The target is phosphohistidine phosphatase from Devosia, possibly a single domain of it.

Target sequence: MLRLYLLRHAKSSWKEDGMADFDRPLAPRGRHAAAVLARALCERGWLPRRIICSTAIRTLQTIEPVLPALAQAGSAPELVRSRRLYDLMEEDYVAFIREEGGEAASVMLVGHNSATQSSALALCGMGDPDALAAMETGYPTAALAVIDFNVPRWSDVTEGTGALMAFWTPRSEVEA

Starting minibinder: MRKEFMKYLKELVKKKSEEYREENNLEMSEEYEDEEELLEHFGFDVDQLLEKGSRLVDKIEKYGGSKEDIKEFVENF

Modelled complex:
């Protein structure tokens, strides 16, 4: 049993004229959502053992509050930085997770759209119909898909073999 | 080149915000801190526009290209 967490970075800023995309930081609203996410991960027991994060500034800033929260919960993850998650943002991460998932039974990818949404849609063949429909409609910033695979290794993961266990958004905390 | 993209982006965000407010009978200050939050509530992904548009500008600045490519991208988003 493997668990994949597909996290899209939180809301980014566009107020910094002349800045390259790679360097764009989170907006204040995005930093707030990242803090909400950090609390939700701990409260729901969503504790990845390994986090692979794009090297774009906004993705690193999204997990800034997550890392100490997980450590305080007794579950400090291995953090791996990957430029490839940035480079693949207009494709998907399906091959990436097969190749880079490693030995941990639970892995979080912190990436960009449309690749994050495309990957979640490609991998999930089952799950709660409402959650699947919500995810297909949109994958907002700071949204998280929790996907389980009944296979022994990440290299065995194929399209359609995942079960969507949850699709979480910052707004879902408010609307409940 | 980047300033041109930001101009088109701001114009599109403003236009879409006005359209959604009219379509939903919303006033300017109602519930939303800014136009981006409003647009995202109604399903317009401003961050994706930013990500794809900014990368297009980066490629044009590095490898060359046309200002019309930027305008077309924004107009067809």

All structures here are computed, as is every verdict on whether a mutation helps binding, and none was measured.

## Trial 1: position 47

What does Asp47Glu do in the binder's third helix? The modelled interface improves, and this design becomes the baseline. Like aspartate, glutamate forms a salt bridge with the target's Lys11, hydrogen-bonds to Ser12 and touches Thr141. It also reaches Arg8, His9 and Arg24, bridging to the last, so the longer acid probably fits this basic pocket better.

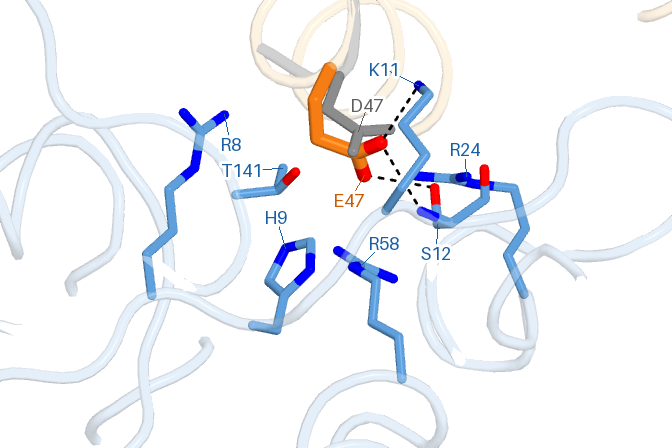
Asp47Glu beside the target's Lys11, Ser12 and Arg24, with the old side chain gray, the new one orange and target residues blue. Here and below, any dashes link polar atoms that lie close in one sampled model; some don't hold up in repeat predictions, and the text doesn't count them.

## Trial 2: positions 41 and 42

How do His41Tyr and Phe42Lys fare in the second helix? Predicted affinity increases, and both join the baseline. Neither original residue held a steady target contact. Tyr41 lies against the target's Pro140, Thr169 and Arg171 and hydrogen-bonds to the Arg171 backbone, while Lys42 only grazes Thr137. Tyrosine looks the likelier contributor, though neither mutation is tested alone.

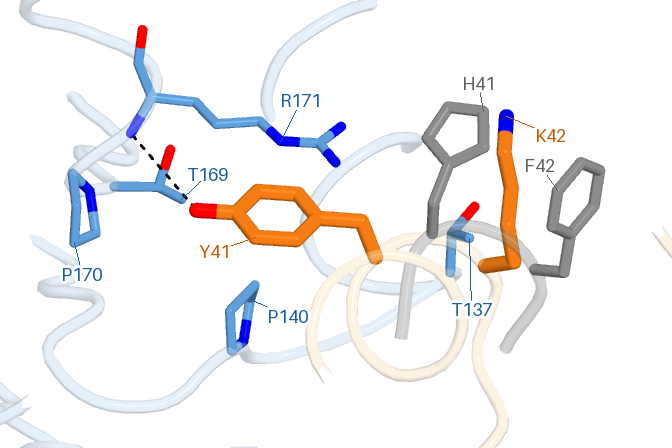
His41Tyr and Phe42Lys near the target's Thr137, Pro140, Thr169 and Arg171.

## Trial 3: positions 33 and 41

What follows from Glu33Ile with Tyr41Ser? The modelled interface deteriorates, so the baseline stands. The binder's loop residue 33 loses touch with the target's Arg29, and Ser41 keeps none of tyrosine's contacts, presumably being too short.

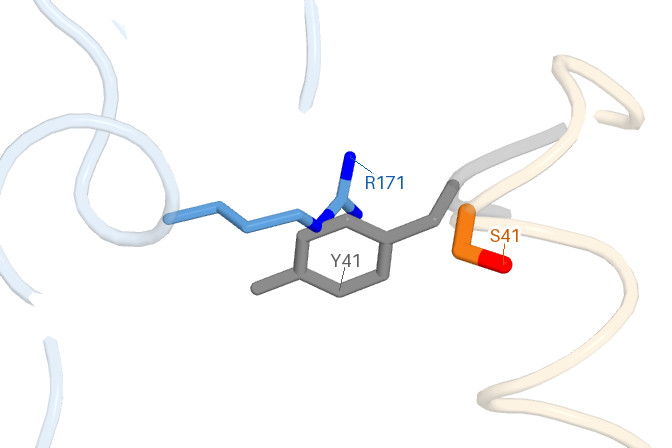
Tyr41Ser near the target's Arg171, with the old binder laid onto the new pose.

## Trial 4: positions 33 and 47

How does the binder take Glu33Tyr and Glu47Tyr? Predicted affinity decreases sharply, and both are dropped. Tyr33 merely brushes the target's Arg29. Tyr47 rests on Lys11, Trp14 and Thr141 but lacks glutamate's salt bridges and hydrogen bonds to Ser12, suggesting that packing cannot replace polar pairing here.

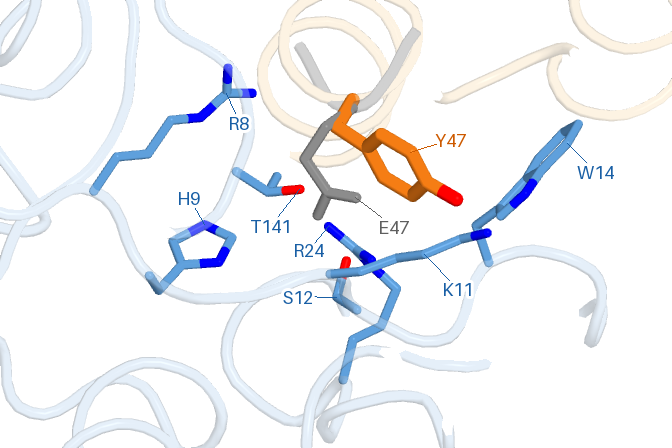
Glu47Tyr among the target's Lys11, Ser12, Trp14 and Arg24.

## Trial 5: positions 38 and 51

What about Leu38Tyr in the second helix and Glu51Trp in the third? The modelled interface deteriorates greatly, and neither is kept. Position 38 has no lasting target contact either way. Glu51 paired with the target's Arg58 and hydrogen-bonded to His9 and His112, whereas tryptophan leans on Asp21, Tyr86, Met89 and Glu90. Abandoning the polar partners is a plausible cost.

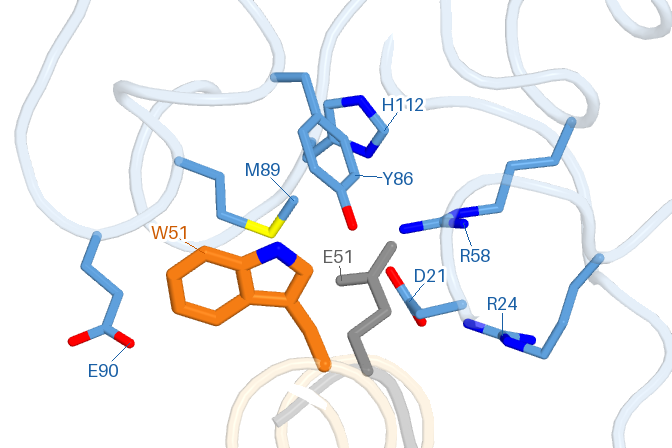
Glu51Trp with the target's Arg58, Tyr86, Met89 and His112.

## Trial 6: positions 3 and 36

Where do Lys3Ile and Glu36Gln lead? Predicted affinity holds about level, and the baseline stays. In the first helix, residue 3 lets go of the target's Asp17. In the second, neutral Gln36 keeps the hydrogen bond and packing with Trp14 but loses the Lys11 salt bridge. These lost contacts seem dispensable here.

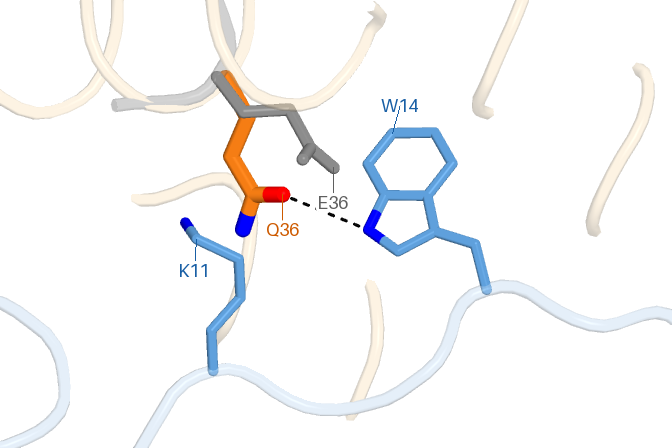
Glu36Gln beside the target's Lys11 and Trp14.

## Trial 7: positions 41 and 47

What comes of Tyr41Gln with Glu47His? A large decrease in predicted affinity leaves the baseline in place. Of tyrosine's target contacts, Gln41 retains only the packing on Arg171. His47 still hydrogen-bonds to the target's Ser12 but forms no salt bridge with Lys11 or Arg24. The missing ring, the missing charge or both may be responsible.

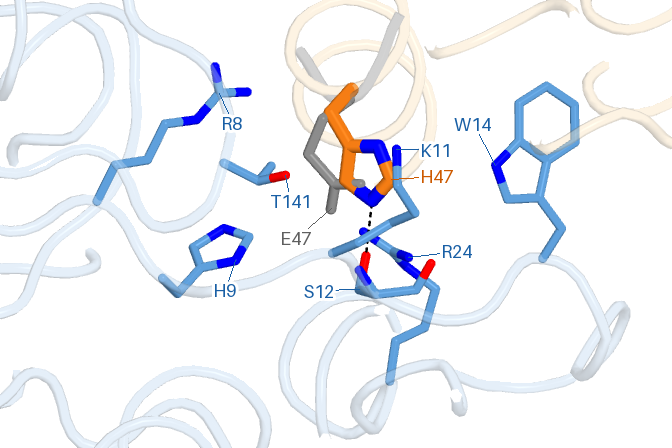
Glu47His among the target's Lys11, Ser12, Arg24 and Thr141.

## Trial 8: position 50

How does Leu50Ile play out in the third helix? The modelled interface rates much the same, and leucine stays. Isoleucine loses contact with the target's Arg24 but still sits against Trp14, suggesting that either greasy side chain can cover this ring.

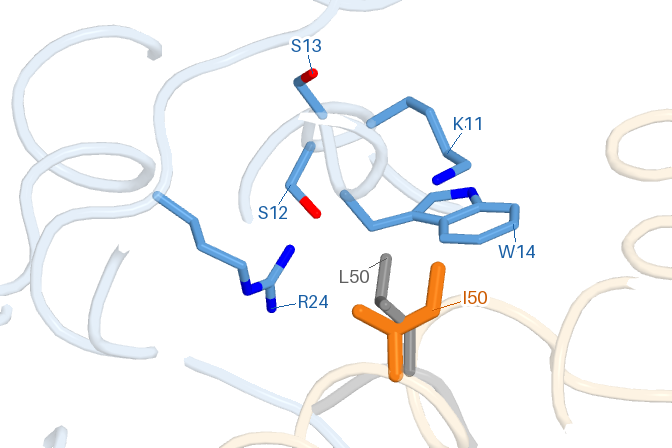
Leu50Ile near the target's Trp14 and Arg24.

## Trial 9: positions 1 and 48

What is the effect of Met1Ser and Gln48Asp? Predicted affinity increases greatly, giving a new baseline. The binder's first residue has no steady contact before or after. In the third helix, Gln48 only skimmed the target's Arg8, Asn113 and Ser114, while Asp48 settles against Asn113. The first helix also gains packing on the target's Asp17, Gly18 and Met19, although other contacts lapse, including the Glu47 bridge to target Arg24. These shifts do not fully explain so large a gain.

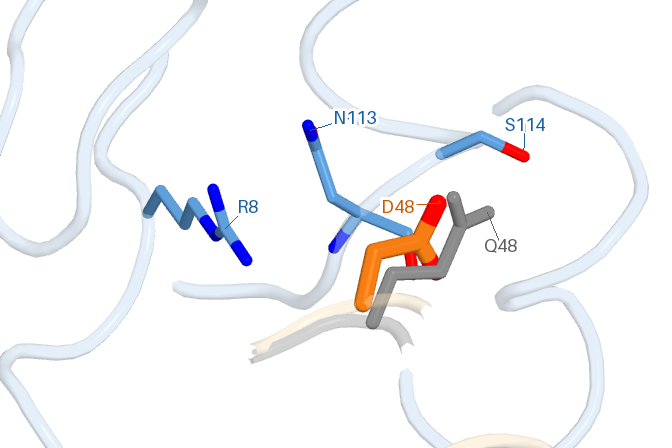
Gln48Asp near the target's Arg8, Asn113 and Ser114.

## Trial 10: positions 42 and 48

How do Lys42Ser and Asp48Leu compare with this baseline? Predicted affinity decreases, and both are discarded. Ser42, like lysine, hardly reaches the target's Thr137. Leu48 trades aspartate's packing on Asn113 for glancing contacts, and the first helix loses its recent gains. A small acid may suit this polar spot better than a hydrophobic side chain.

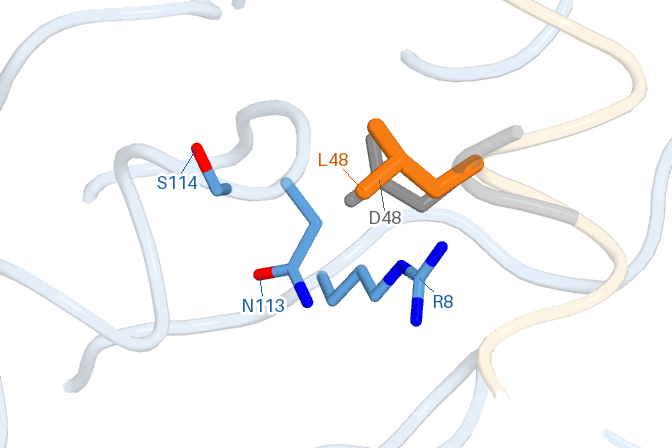
Asp48Leu beside the target's Arg8, Asn113 and Ser114.

## Trial 11: positions 3 and 6

What happens with Lys3Val and Met6Lys in the first helix? The modelled interface deteriorates markedly, so neither carries forward. Val3 gives up the target's Asp17 and Gly18. Lys6 keeps methionine's contact with Trp14, adds hydrogen bonds to the target's backbone and forms a salt bridge with Asp17. Meanwhile the binder's Lys10 loses its own bonds to Trp14 and Asp17, so the new lysine may simply displace an existing partner.

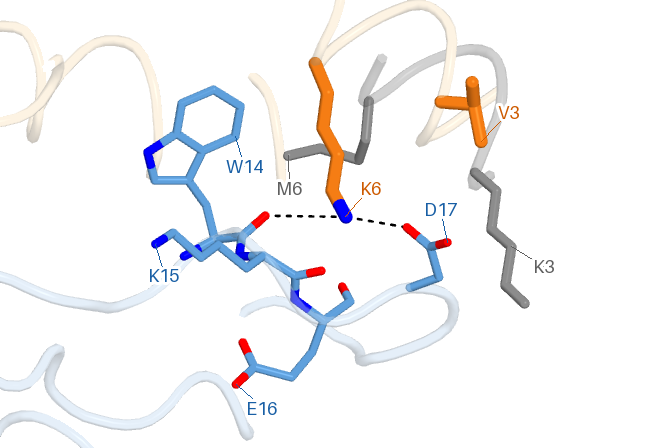
Met6Lys and Lys3Val near the target's Trp14, Glu16 and Asp17, with the old binder laid onto the new pose.

## Trial 12: positions 32 and 42

And Tyr32Gly together with Lys42Tyr? Predicted affinity decreases steeply, and the baseline remains. The binder's Tyr32 lay against the target's Arg171. Glycine has no side chain to offer, and neighbouring Glu31 also loses its bonds to that arginine, perhaps because the loop loosens. Tyr42 stays as marginal to the target's Thr137 as lysine was.

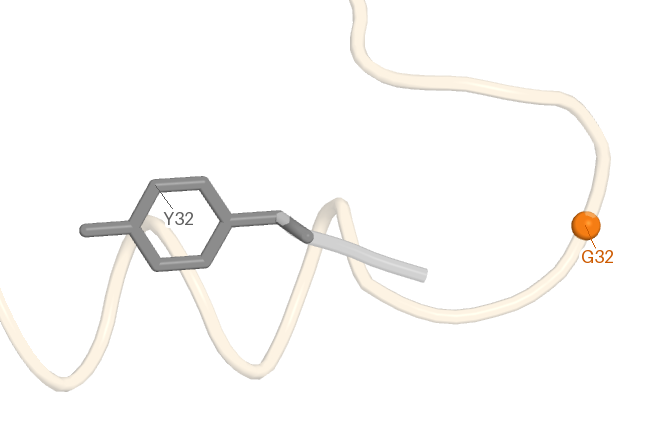
Tyr32Gly, with the old binder laid onto the new pose and no target residue close enough to draw.

## Trial 13: positions 47 and 50

What do Glu47Ser and Leu50Asn bring? The modelled interface deteriorates severely, and both are set aside. Ser47 loses the salt bridge to the target's Lys11 and the hydrogen bonds to Ser12 and Trp14. Polar Asn50 scarcely meets Trp14, where leucine packed. Either loss could account for the decline.

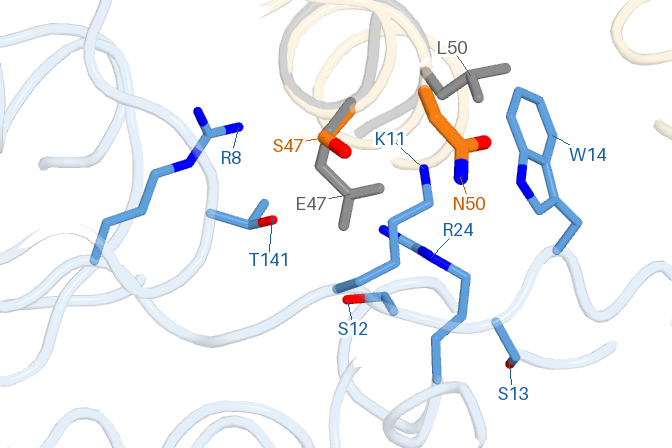
Glu47Ser and Leu50Asn near the target's Lys11, Ser12 and Trp14.

## Trial 14: positions 3 and 51

How does the binder respond to Lys3Gln and Glu51Phe? Predicted affinity decreases substantially, and neither is retained. Gln3 leaves the target's Asp17 and Gly18. Phe51 packs against Tyr86 and His112 but cannot pair with Arg58 or hydrogen-bond to His9. As with tryptophan, a ring seems a poor exchange for this acid, though both came with another mutation.

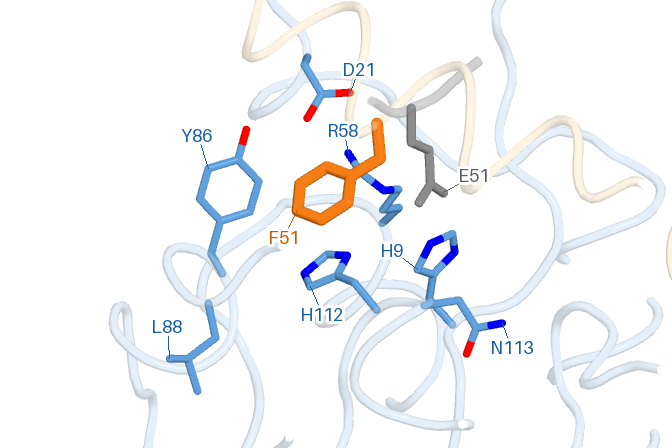
Glu51Phe among the target's His9, Arg58, Tyr86 and His112.

## Trial 15: positions 40 and 55

What results from Glu40Lys and Arg55Gln? The modelled interface deteriorates considerably, so the baseline holds. Lys40 keeps the target's Pro140 and Thr141 as partners but loses the hydrogen bond to the Thr141 backbone, whose amide an acid can accept. Gln55 still touches Asp21 and Met89 and hydrogen-bonds to Tyr86, but no longer packs against it. These shifts are modest, so the altered charges may matter too.

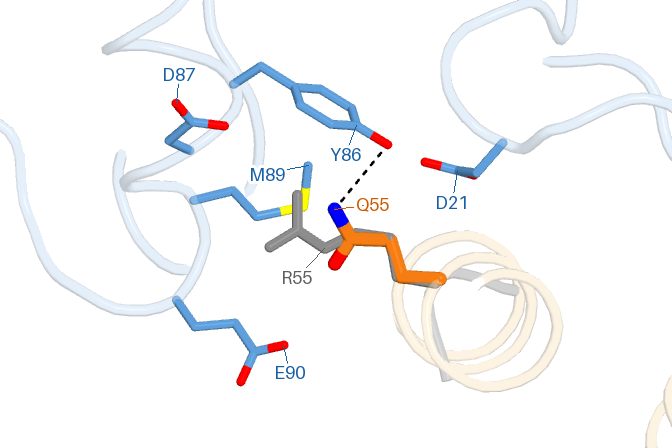
Arg55Gln near the target's Asp21, Tyr86 and Met89.

## The resulting design

The best design comes from trial 9 and carries Met1Ser, His41Tyr, Phe42Lys, Asp47Glu and Gln48Asp. Its predicted affinity is far above the starting design's, and its interface is modelled with confidence.

Final sequence: SRKEFMKYLKELVKKKSEEYREENNLEMSEEYEDEEELLEYKGFDVEDLLEKGSRLVDKIEKYGGSKEDIKEFVENF

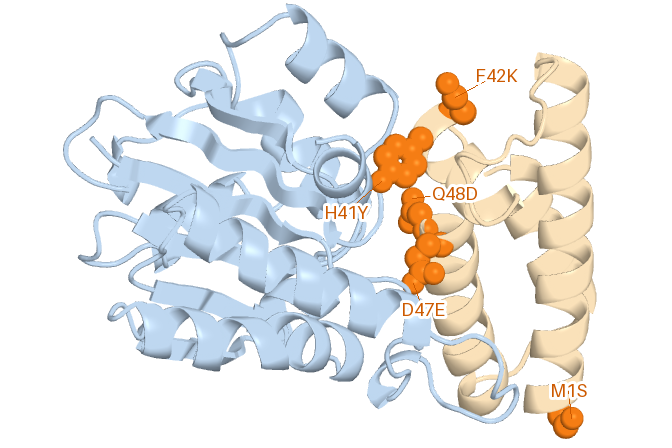
The final complex, with the target pale blue, the binder pale orange and side chains that differ from the start as orange spheres.

## What does this target want from a binder?

The predictions favor acids facing the target's basic pocket: binder Glu47 at Lys11 and Ser12, Glu51 at His9 and Arg58, and the unvaried Asp45 at Arg8. Glutamate over aspartate at 47 is the only gain isolated by a single mutation. Nearby, they favor a small acid at 48 against the target's Asn113.

Around this polar centre, the models prefer leucine or isoleucine at 50 and methionine at 6 against the target's Trp14, and tyrosines at 32 and 41 against Arg171. They also support keeping binder Lys10 paired with the target's Asp17, Glu40 at Thr141 and Arg55 at Tyr86.

The predictions argue against rings or neutral residues at 47, aromatics at 51, shrinking either tyrosine, lysine at 6 or 40, and leucine at 48. These warnings all rest on paired mutations, so the blame for any one position remains an inference.